# Reshaping a minibinder against YgiN

A methionine in a loop, flanked along the chain by a helix and a strand, marked one end of the site studied here. The target was the quinol monooxygenase YgiN from Pseudoduganella, and the binder was a helical protein of 76 residues. All structures and binding outcomes were predicted, with no affinity measurements behind them.

Target sequence: MIAISARITLAPEFTAAFGQAAAAIIAPTREESGCNYYVFGRDIEDANVILISEEWASEEALLDHLKSAHITDFLKKTQAMKMLGLEVKKYRVSSVGGMDS

Starting binder: SIEELKALIKEAKEEFKRRKKEAGGDKAAAETIMKEVLDKYDKKMEEVAEKKGIDDQLVKFFKEFLAMLLKFLASQ

Structure prediction before any mutation:
């Protein structure tokens, strides 16, 4: 299983437009085979920071997601929006469970 | 211009698959081919991004995506 943690810092003038573009990819992404979890949130301390939490059943599922039409459209809409930071971490995970597992 | 970066990913994938097949499945050769293809297409993606005004952080993400794709294909 693959977990993704992403942190995107946007120039303030792009924050709303980026969020609108991101909203369009949520449902299509959650419908993808192998998408276990997919959430965008705003950092409560900085409205210009978007945090993304994802879980994918396999590396192949993640690669298929990155090649999808809805991700391609999102990238086209956001390609010139100034990012002040972009950090993406990929975790190879053996198991996932609650706090008592 | 995202389309141009995607076309470069496709080209890199096809070049890697062809050269891997020609190398007869040798794992050391596949690793060398992967590094050479990555170097070549990293430079091409930077040139496209500069010409088309694509954000530097996004270009870095495309390079990392290509690296992940080729590493996956090498393991097949």
């Amino acid at each position: 299983m693959i977990a993704i943690s992403a942190r995107i810092t946007l120039a303030p003038e792009f924050t709303a437009a980026f969020g609108q573009a991101a909203a369009a990819i949520i449902a299509p992404t959650r419908e993808e085979s192998g998408c276990n979890y997919y959430v965008f949130g705003r950092d409560i301390e900085d409205a210009n920071v978007i945090l993304i939490s994802e879980e994918w059943a396999s590396e192949e599922a993640l690669l298929d997601h990155l090649k999808s039409a809805h991700i391609t459209d999102f990238l086209k809409k956001t390609q010139a929006m100034k990012m002040l930071g972009l950090e993406v971490k990929k975790y190879r995970v053996s198991s996932v469970g609650g706090m008592d597992s | 211009s995202i389309e141009e970066l995607k076309a470069l990913i496709k080209e890199a994938k096809e070049e890697f698959k062809r050269r891997k097949k020609e190398a007869g499945g040798d794992k050391a050769a596949a690793e060398t081919i992967m590094k050479e293809v990555l170097d070549k297409y990293d430079k091409k993606m930077e040139e496209v991004a500069e010409k088309k005004g694509i954000d530097d952080q996004l270009v870095k993400f495309f390079k990392e995506f290509l690296a992940m794709l080729l590493k996956f294909l090498a393991s097949q």

Binder helix 3 lay along the target's L63, L66, L75 and M83, while helix 1 met T72, K76 and Q79. Each variant was built on the baseline, the best design up to then, and compared with it. Mutated positions always belong to the binder.

## Helix 3 and its neighbours

The first variant combined E to A at position 3 with F to W at position 72, and was predicted to be harmless. A3 gave up the salt bridge to target K76, while the larger W72 added target E59 to its contacts with E60 and L63. A loss and a gain may have cancelled. The baseline stayed.

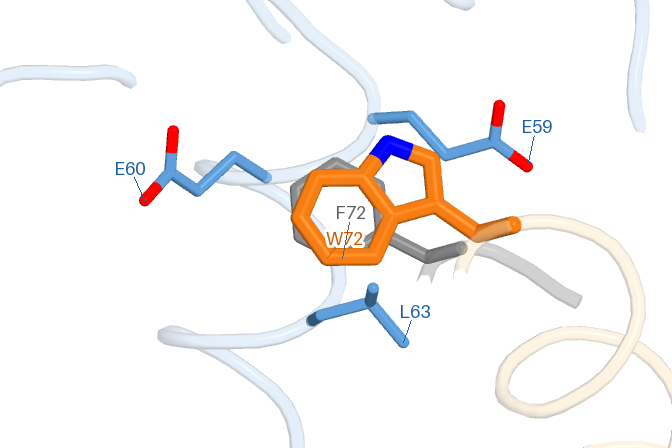
F to W at position 72 beside target E59, E60 and L63, with the old side chain gray, the new one orange and target residues blue. Each close-up shows one of several predicted models, with close polar atoms joined by dashes; only those that persist from model to model count as bonds in the text.

F to L at position 61 left the modelled interface about as good as before. The ring had touched target L66 and V88, whereas leucine touched L86, apparently an even exchange of hydrophobic partners. It was not adopted.

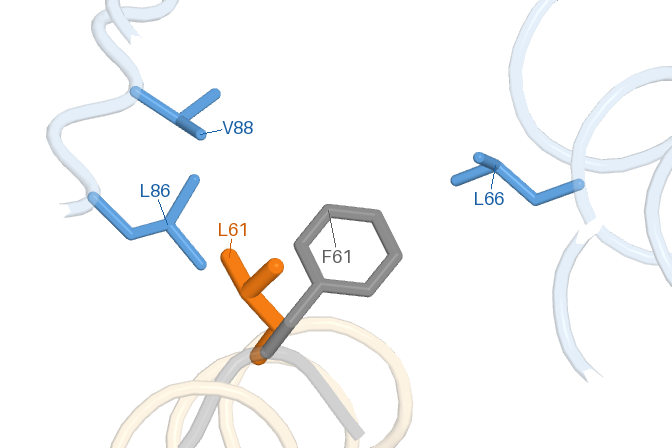
F to L at position 61, with target L66, L86 and V88.

E to Q at position 3 with F to M at position 62 gave a poorer predicted binder. The pair removed the charge facing target K76 and the ring against L75. No reliable binding geometry emerged, so new contacts could not be read.

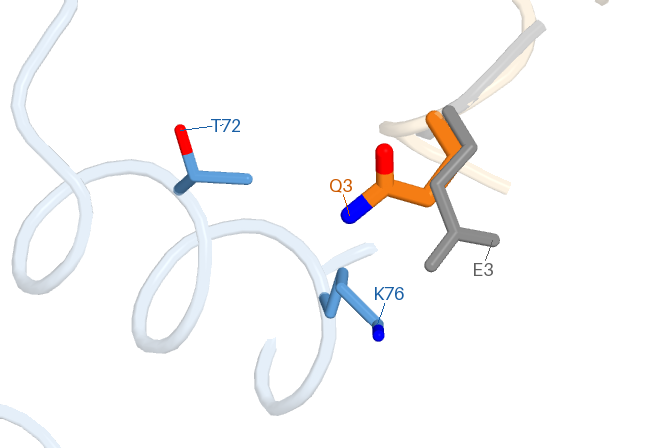
E to Q at position 3, overlaid on the baseline pose, with target T72 and K76.

With F to A at position 65 and M to K at position 68, the modelled interface deteriorated. F65 had covered target L63, L66 and K67, and M68 had reached L62, L63 and K90. Shrinking one and charging the other plausibly spoiled this largely hydrophobic patch, though the placement was uncertain.

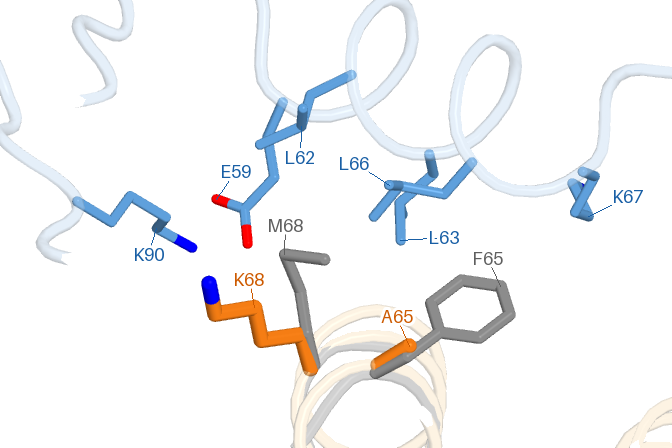
The mutations at positions 65 and 68, overlaid on the baseline pose, with target L62, L63, L66 and K90.

D to M at position 55, F to M at position 62 and F to H at position 65 were together predicted to be very harmful. D55 had hydrogen-bonded to the backbone of target M83, and both rings had rested on leucines. The variant could not be placed reliably, nor the three effects separated.

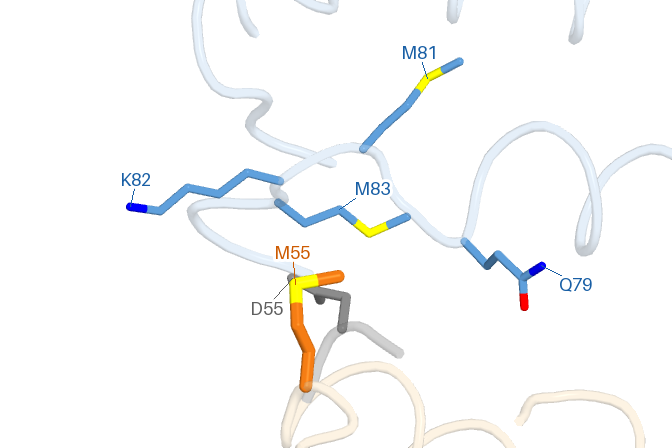
D to M at position 55, with target Q79, K82 and M83.

L to M at position 58 and F to Y at position 62 made a poorer predicted binder. The original residues had touched target Q79 and L75, respectively. A hydroxyl may have been unwelcome beside that leucine, but the model was too uncertain to tell.

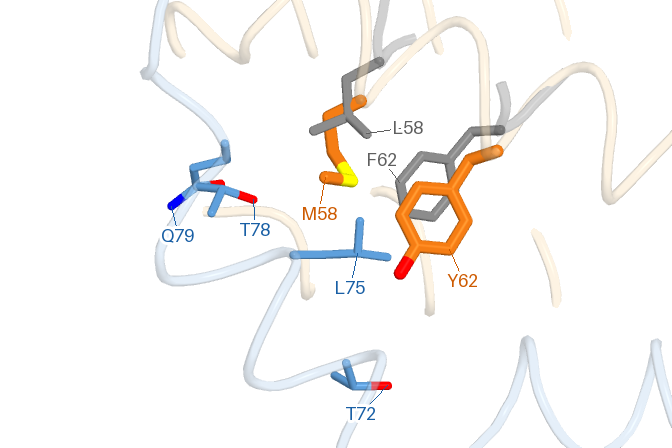
The mutations at positions 58 and 62, overlaid on the baseline pose, with target L75 and Q79.

I to R at position 54, L to V at position 69 and F to E at position 72 were jointly predicted to be harmful, leaving no dependable pose. I54 had only grazed target Q79, but L69 and F72 had both covered L63. Reduced cover, and a new negative charge near target E60, were possible causes.

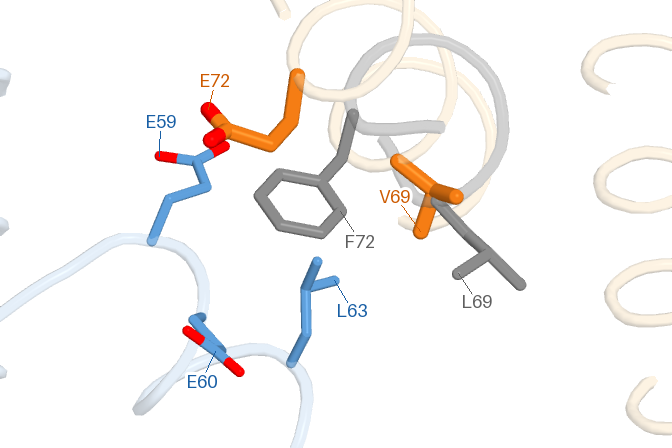
The mutations at positions 69 and 72, with target E59, E60 and L63.

## Around the target's M83 loop

The modelled interface deteriorated with S to H at position 1, G to P at position 53 and Q to I at position 57. S1 and G53 had hardly met the target, while Q57 had lain against M83 and L86. Proline may have strained the binder's loop, or the amide may have been missed; the unsettled pose could not decide this.

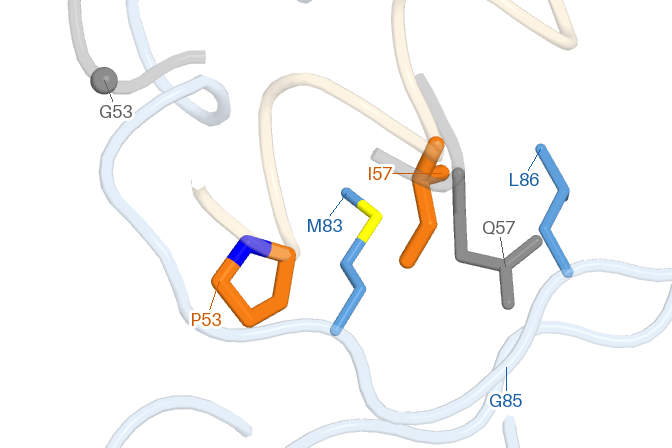
The mutations at positions 53 and 57, with target M83, G85 and L86.

Q to N at position 57, alone, produced a much better predicted binder. Asparagine kept the contacts with target M83 and L86, added G85 and hydrogen-bonded to the M83 backbone. Being one carbon shorter probably put its amide at the right distance. Binder M68 also gained target E59, while F61 lost V88. This became the baseline.

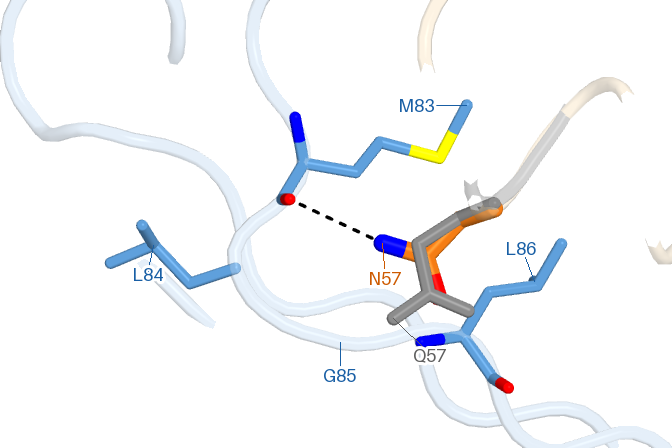
Q to N at position 57, with target M83, L84, G85 and L86.

I to L at position 2 with D to I at position 55 was predicted to be very harmful. I2 had nestled against target L75, K76 and Q79, and D55 had bonded to the M83 backbone. No trustworthy pose remained, but isoleucine's side chain cannot hydrogen-bond as aspartate's can.

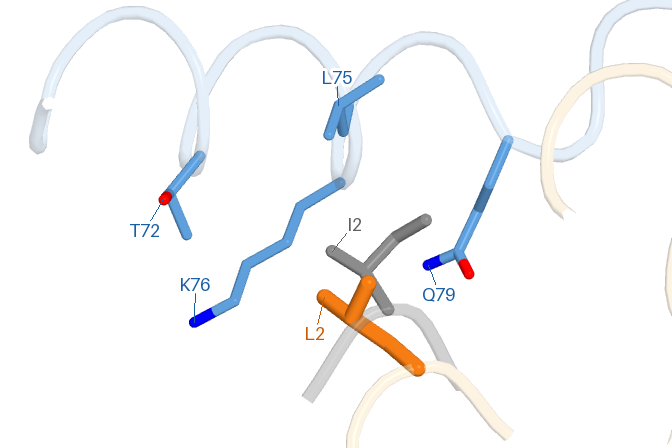
I to L at position 2, with target L75, K76 and Q79.

After N to W at position 57, F to N at position 61 and F to M at position 62, the modelled interface deteriorated sharply and its geometry became unclear. A bulky ring replaced the amide bonded to target M83, and the rings against L66 and L75 disappeared. Any of these could have contributed.

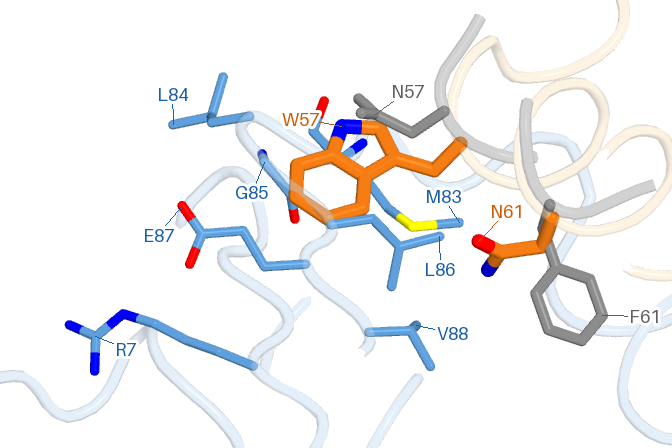
The mutations at positions 57 and 61, overlaid on the baseline pose, with target M83, G85, L86 and V88.

## Helix 1 and the far end of the site

E to R at position 3 with K to L at position 6 yielded a much poorer predicted binder. The salt bridge to target K76 gave way to two neighbouring positive charges, and L6 touched T72 without lysine's hydrogen bond. Binder F65 and M68 also lost contacts with K67 and E59. Repulsion probably cost more than simply removing the charge.

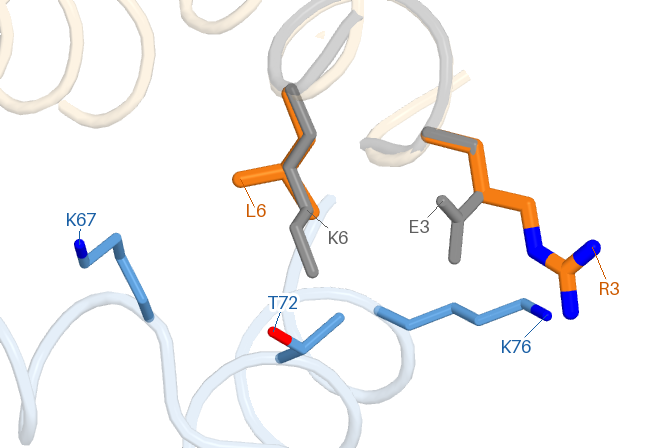
The mutations at positions 3 and 6, with target K67, T72 and K76.

K to L at position 60 was predicted to be very harmful by itself. The lysine had made no lasting target contact and the variant had no dependable pose, so contacts did not explain the result.

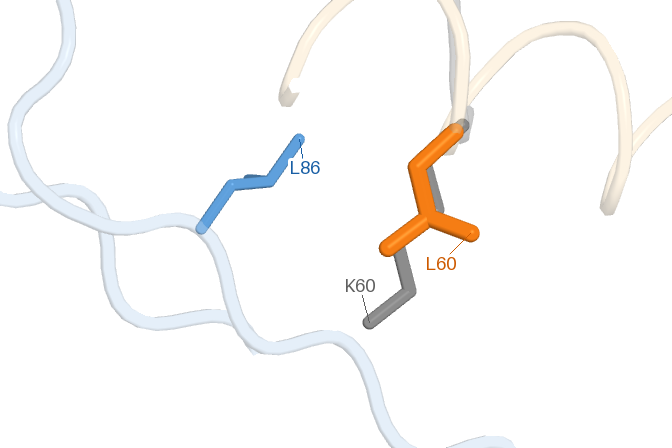
K to L at position 60, with target L86.

N to S at position 57 with F to R at position 62 also gave a much poorer predicted binder, with uncertain placement. Serine may have been too short to reach the target M83 backbone, and arginine brought charge where a ring had met L75.

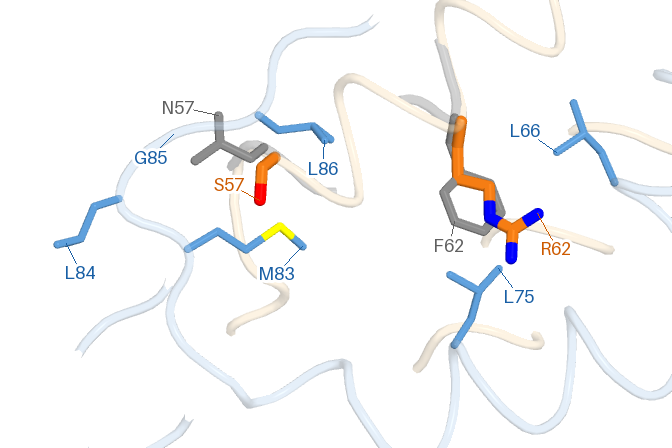
The mutations at positions 57 and 62, overlaid on the baseline pose, with target L75, M83 and L86.

## The surface around target L75

With I to V at position 2 and L to F at position 58, the modelled interface improved. V2 retained isoleucine's three partners and made a backbone hydrogen bond to target Q79. F58 spanned L75, Q79 and M83, where leucine had reached only Q79, perhaps filling the space better. Binder K60 also bonded to the target L86 backbone, and F61 reached L75. Both mutations entered the baseline.

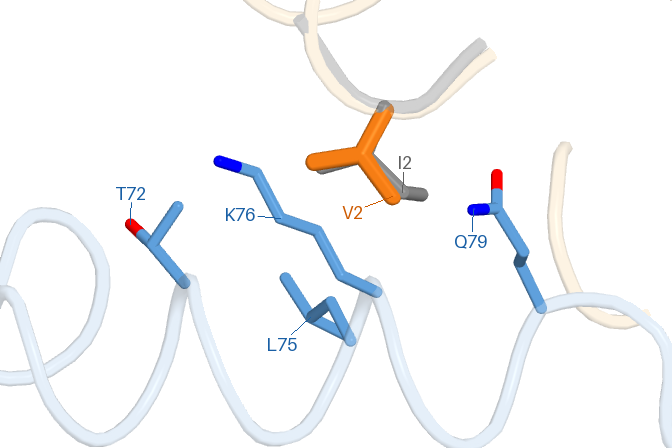
I to V at position 2, with target L75, K76 and Q79.

V to H at position 2, D to E at position 55 and M to L at position 68 made a much poorer predicted binder. V2 had fitted against target L75, K76 and Q79; D55 had bonded to K82 and M83; M68 had touched L62, L63 and K90. Altered shape or reach may have mattered, but no clear pose showed where.

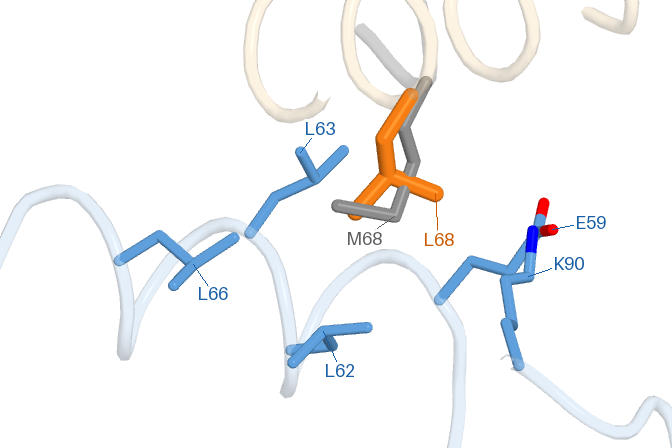
M to L at position 68, with target L62, L63 and K90.

F to I at position 61 with E to I at position 64 was predicted to be helpful, and both were carried forward. I61 kept target L75 but lost L66, and I64 made no steady contact where glutamate had brushed V88. Binder D55 and K60 lost hydrogen bonds to the target backbone, though K60 now rested against L86, and M68 lost L63. These contacts did not explain the gain; removing a charge near V88 may have helped.

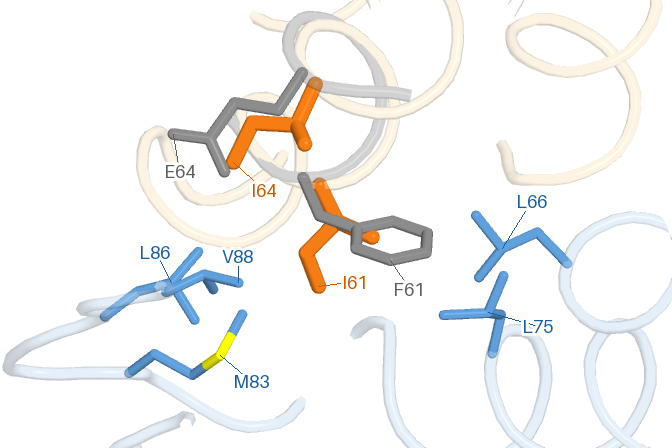
The mutations at positions 61 and 64, with target L66, L75, L86 and V88.

The modelled interface improved with K to Y at position 6, M to R at position 34 and K to R at position 60. Lysine 6 had met only target T72. Tyrosine kept a hydrogen bond there, added one to the L66 backbone, and lay against K67 and L75, suggesting that a ring with a polar tip suited this spot. R60 bonded to the L86 backbone, while position 34 still had no steady contact. All three joined the baseline, their separate contributions unknown.

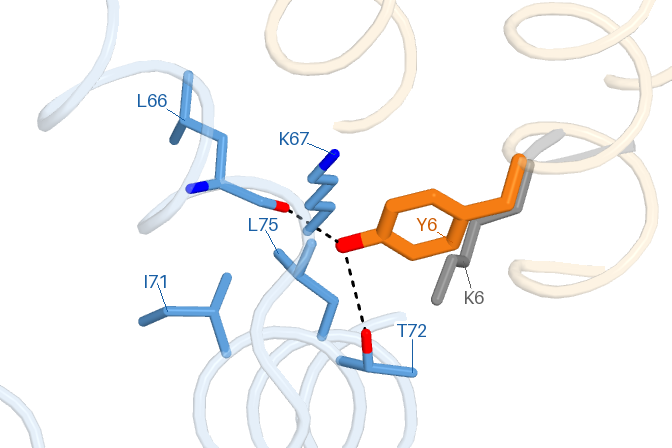
K to Y at position 6, with target L66, K67, T72 and L75.

Y to D at position 6 with F to K at position 65 was predicted to be harmful. The short D6 only grazed target T72. K65 bonded to the L66 backbone but, unlike phenylalanine, missed L63, as binder L69 now did too. One new bond apparently could not replace two rings.

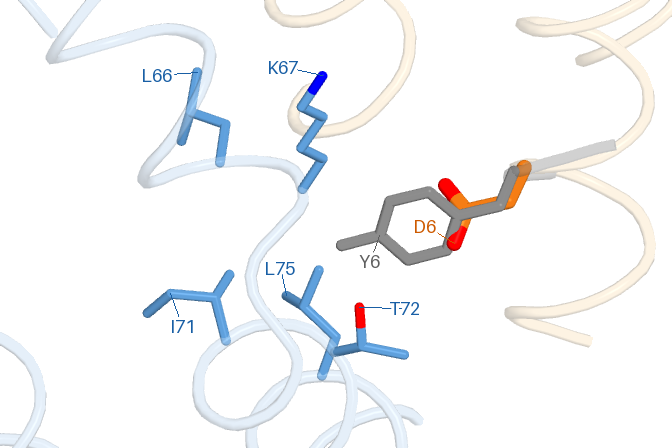
Y to D at position 6, with target L66, K67, T72 and L75.

## The interface as a whole

The best design carried V2, Y6, R34, N57, F58, R60, I61 and I64, and was a much better predicted binder than the start. In its confidently modelled complex, I61 touched target M83 and I64 touched V88.

Final binder: SVEELYALIKEAKEEFKRRKKEAGGDKAAAETIRKEVLDKYDKKMEEVAEKKGIDDNFVRIFKIFLAMLLKFLASQ

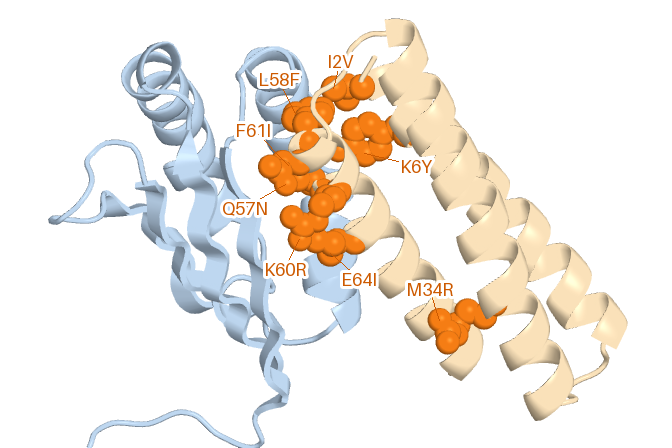
The final complex, with the target pale blue, the binder pale orange and the mutated side chains as orange spheres.

The predictions favored a hydrophobic helix 3 face: F58 and F62 on target L75, I61 and I64 toward M83 and V88, and F65, M68, L69 and F72 over L62, L63 and L66. Around it, they favored polar groups that reached the target backbone: N57 at M83, the clearest single gain, R60 at L86 and Y6 at L66. Position 2 suited a beta-branched residue, and E3 complemented target K76.

They disfavored leucine at position 60 and, on evidence from combined mutations only, positive charge at position 3, charge within the hydrophobic face, and replacing D55, N57, F62 or F65.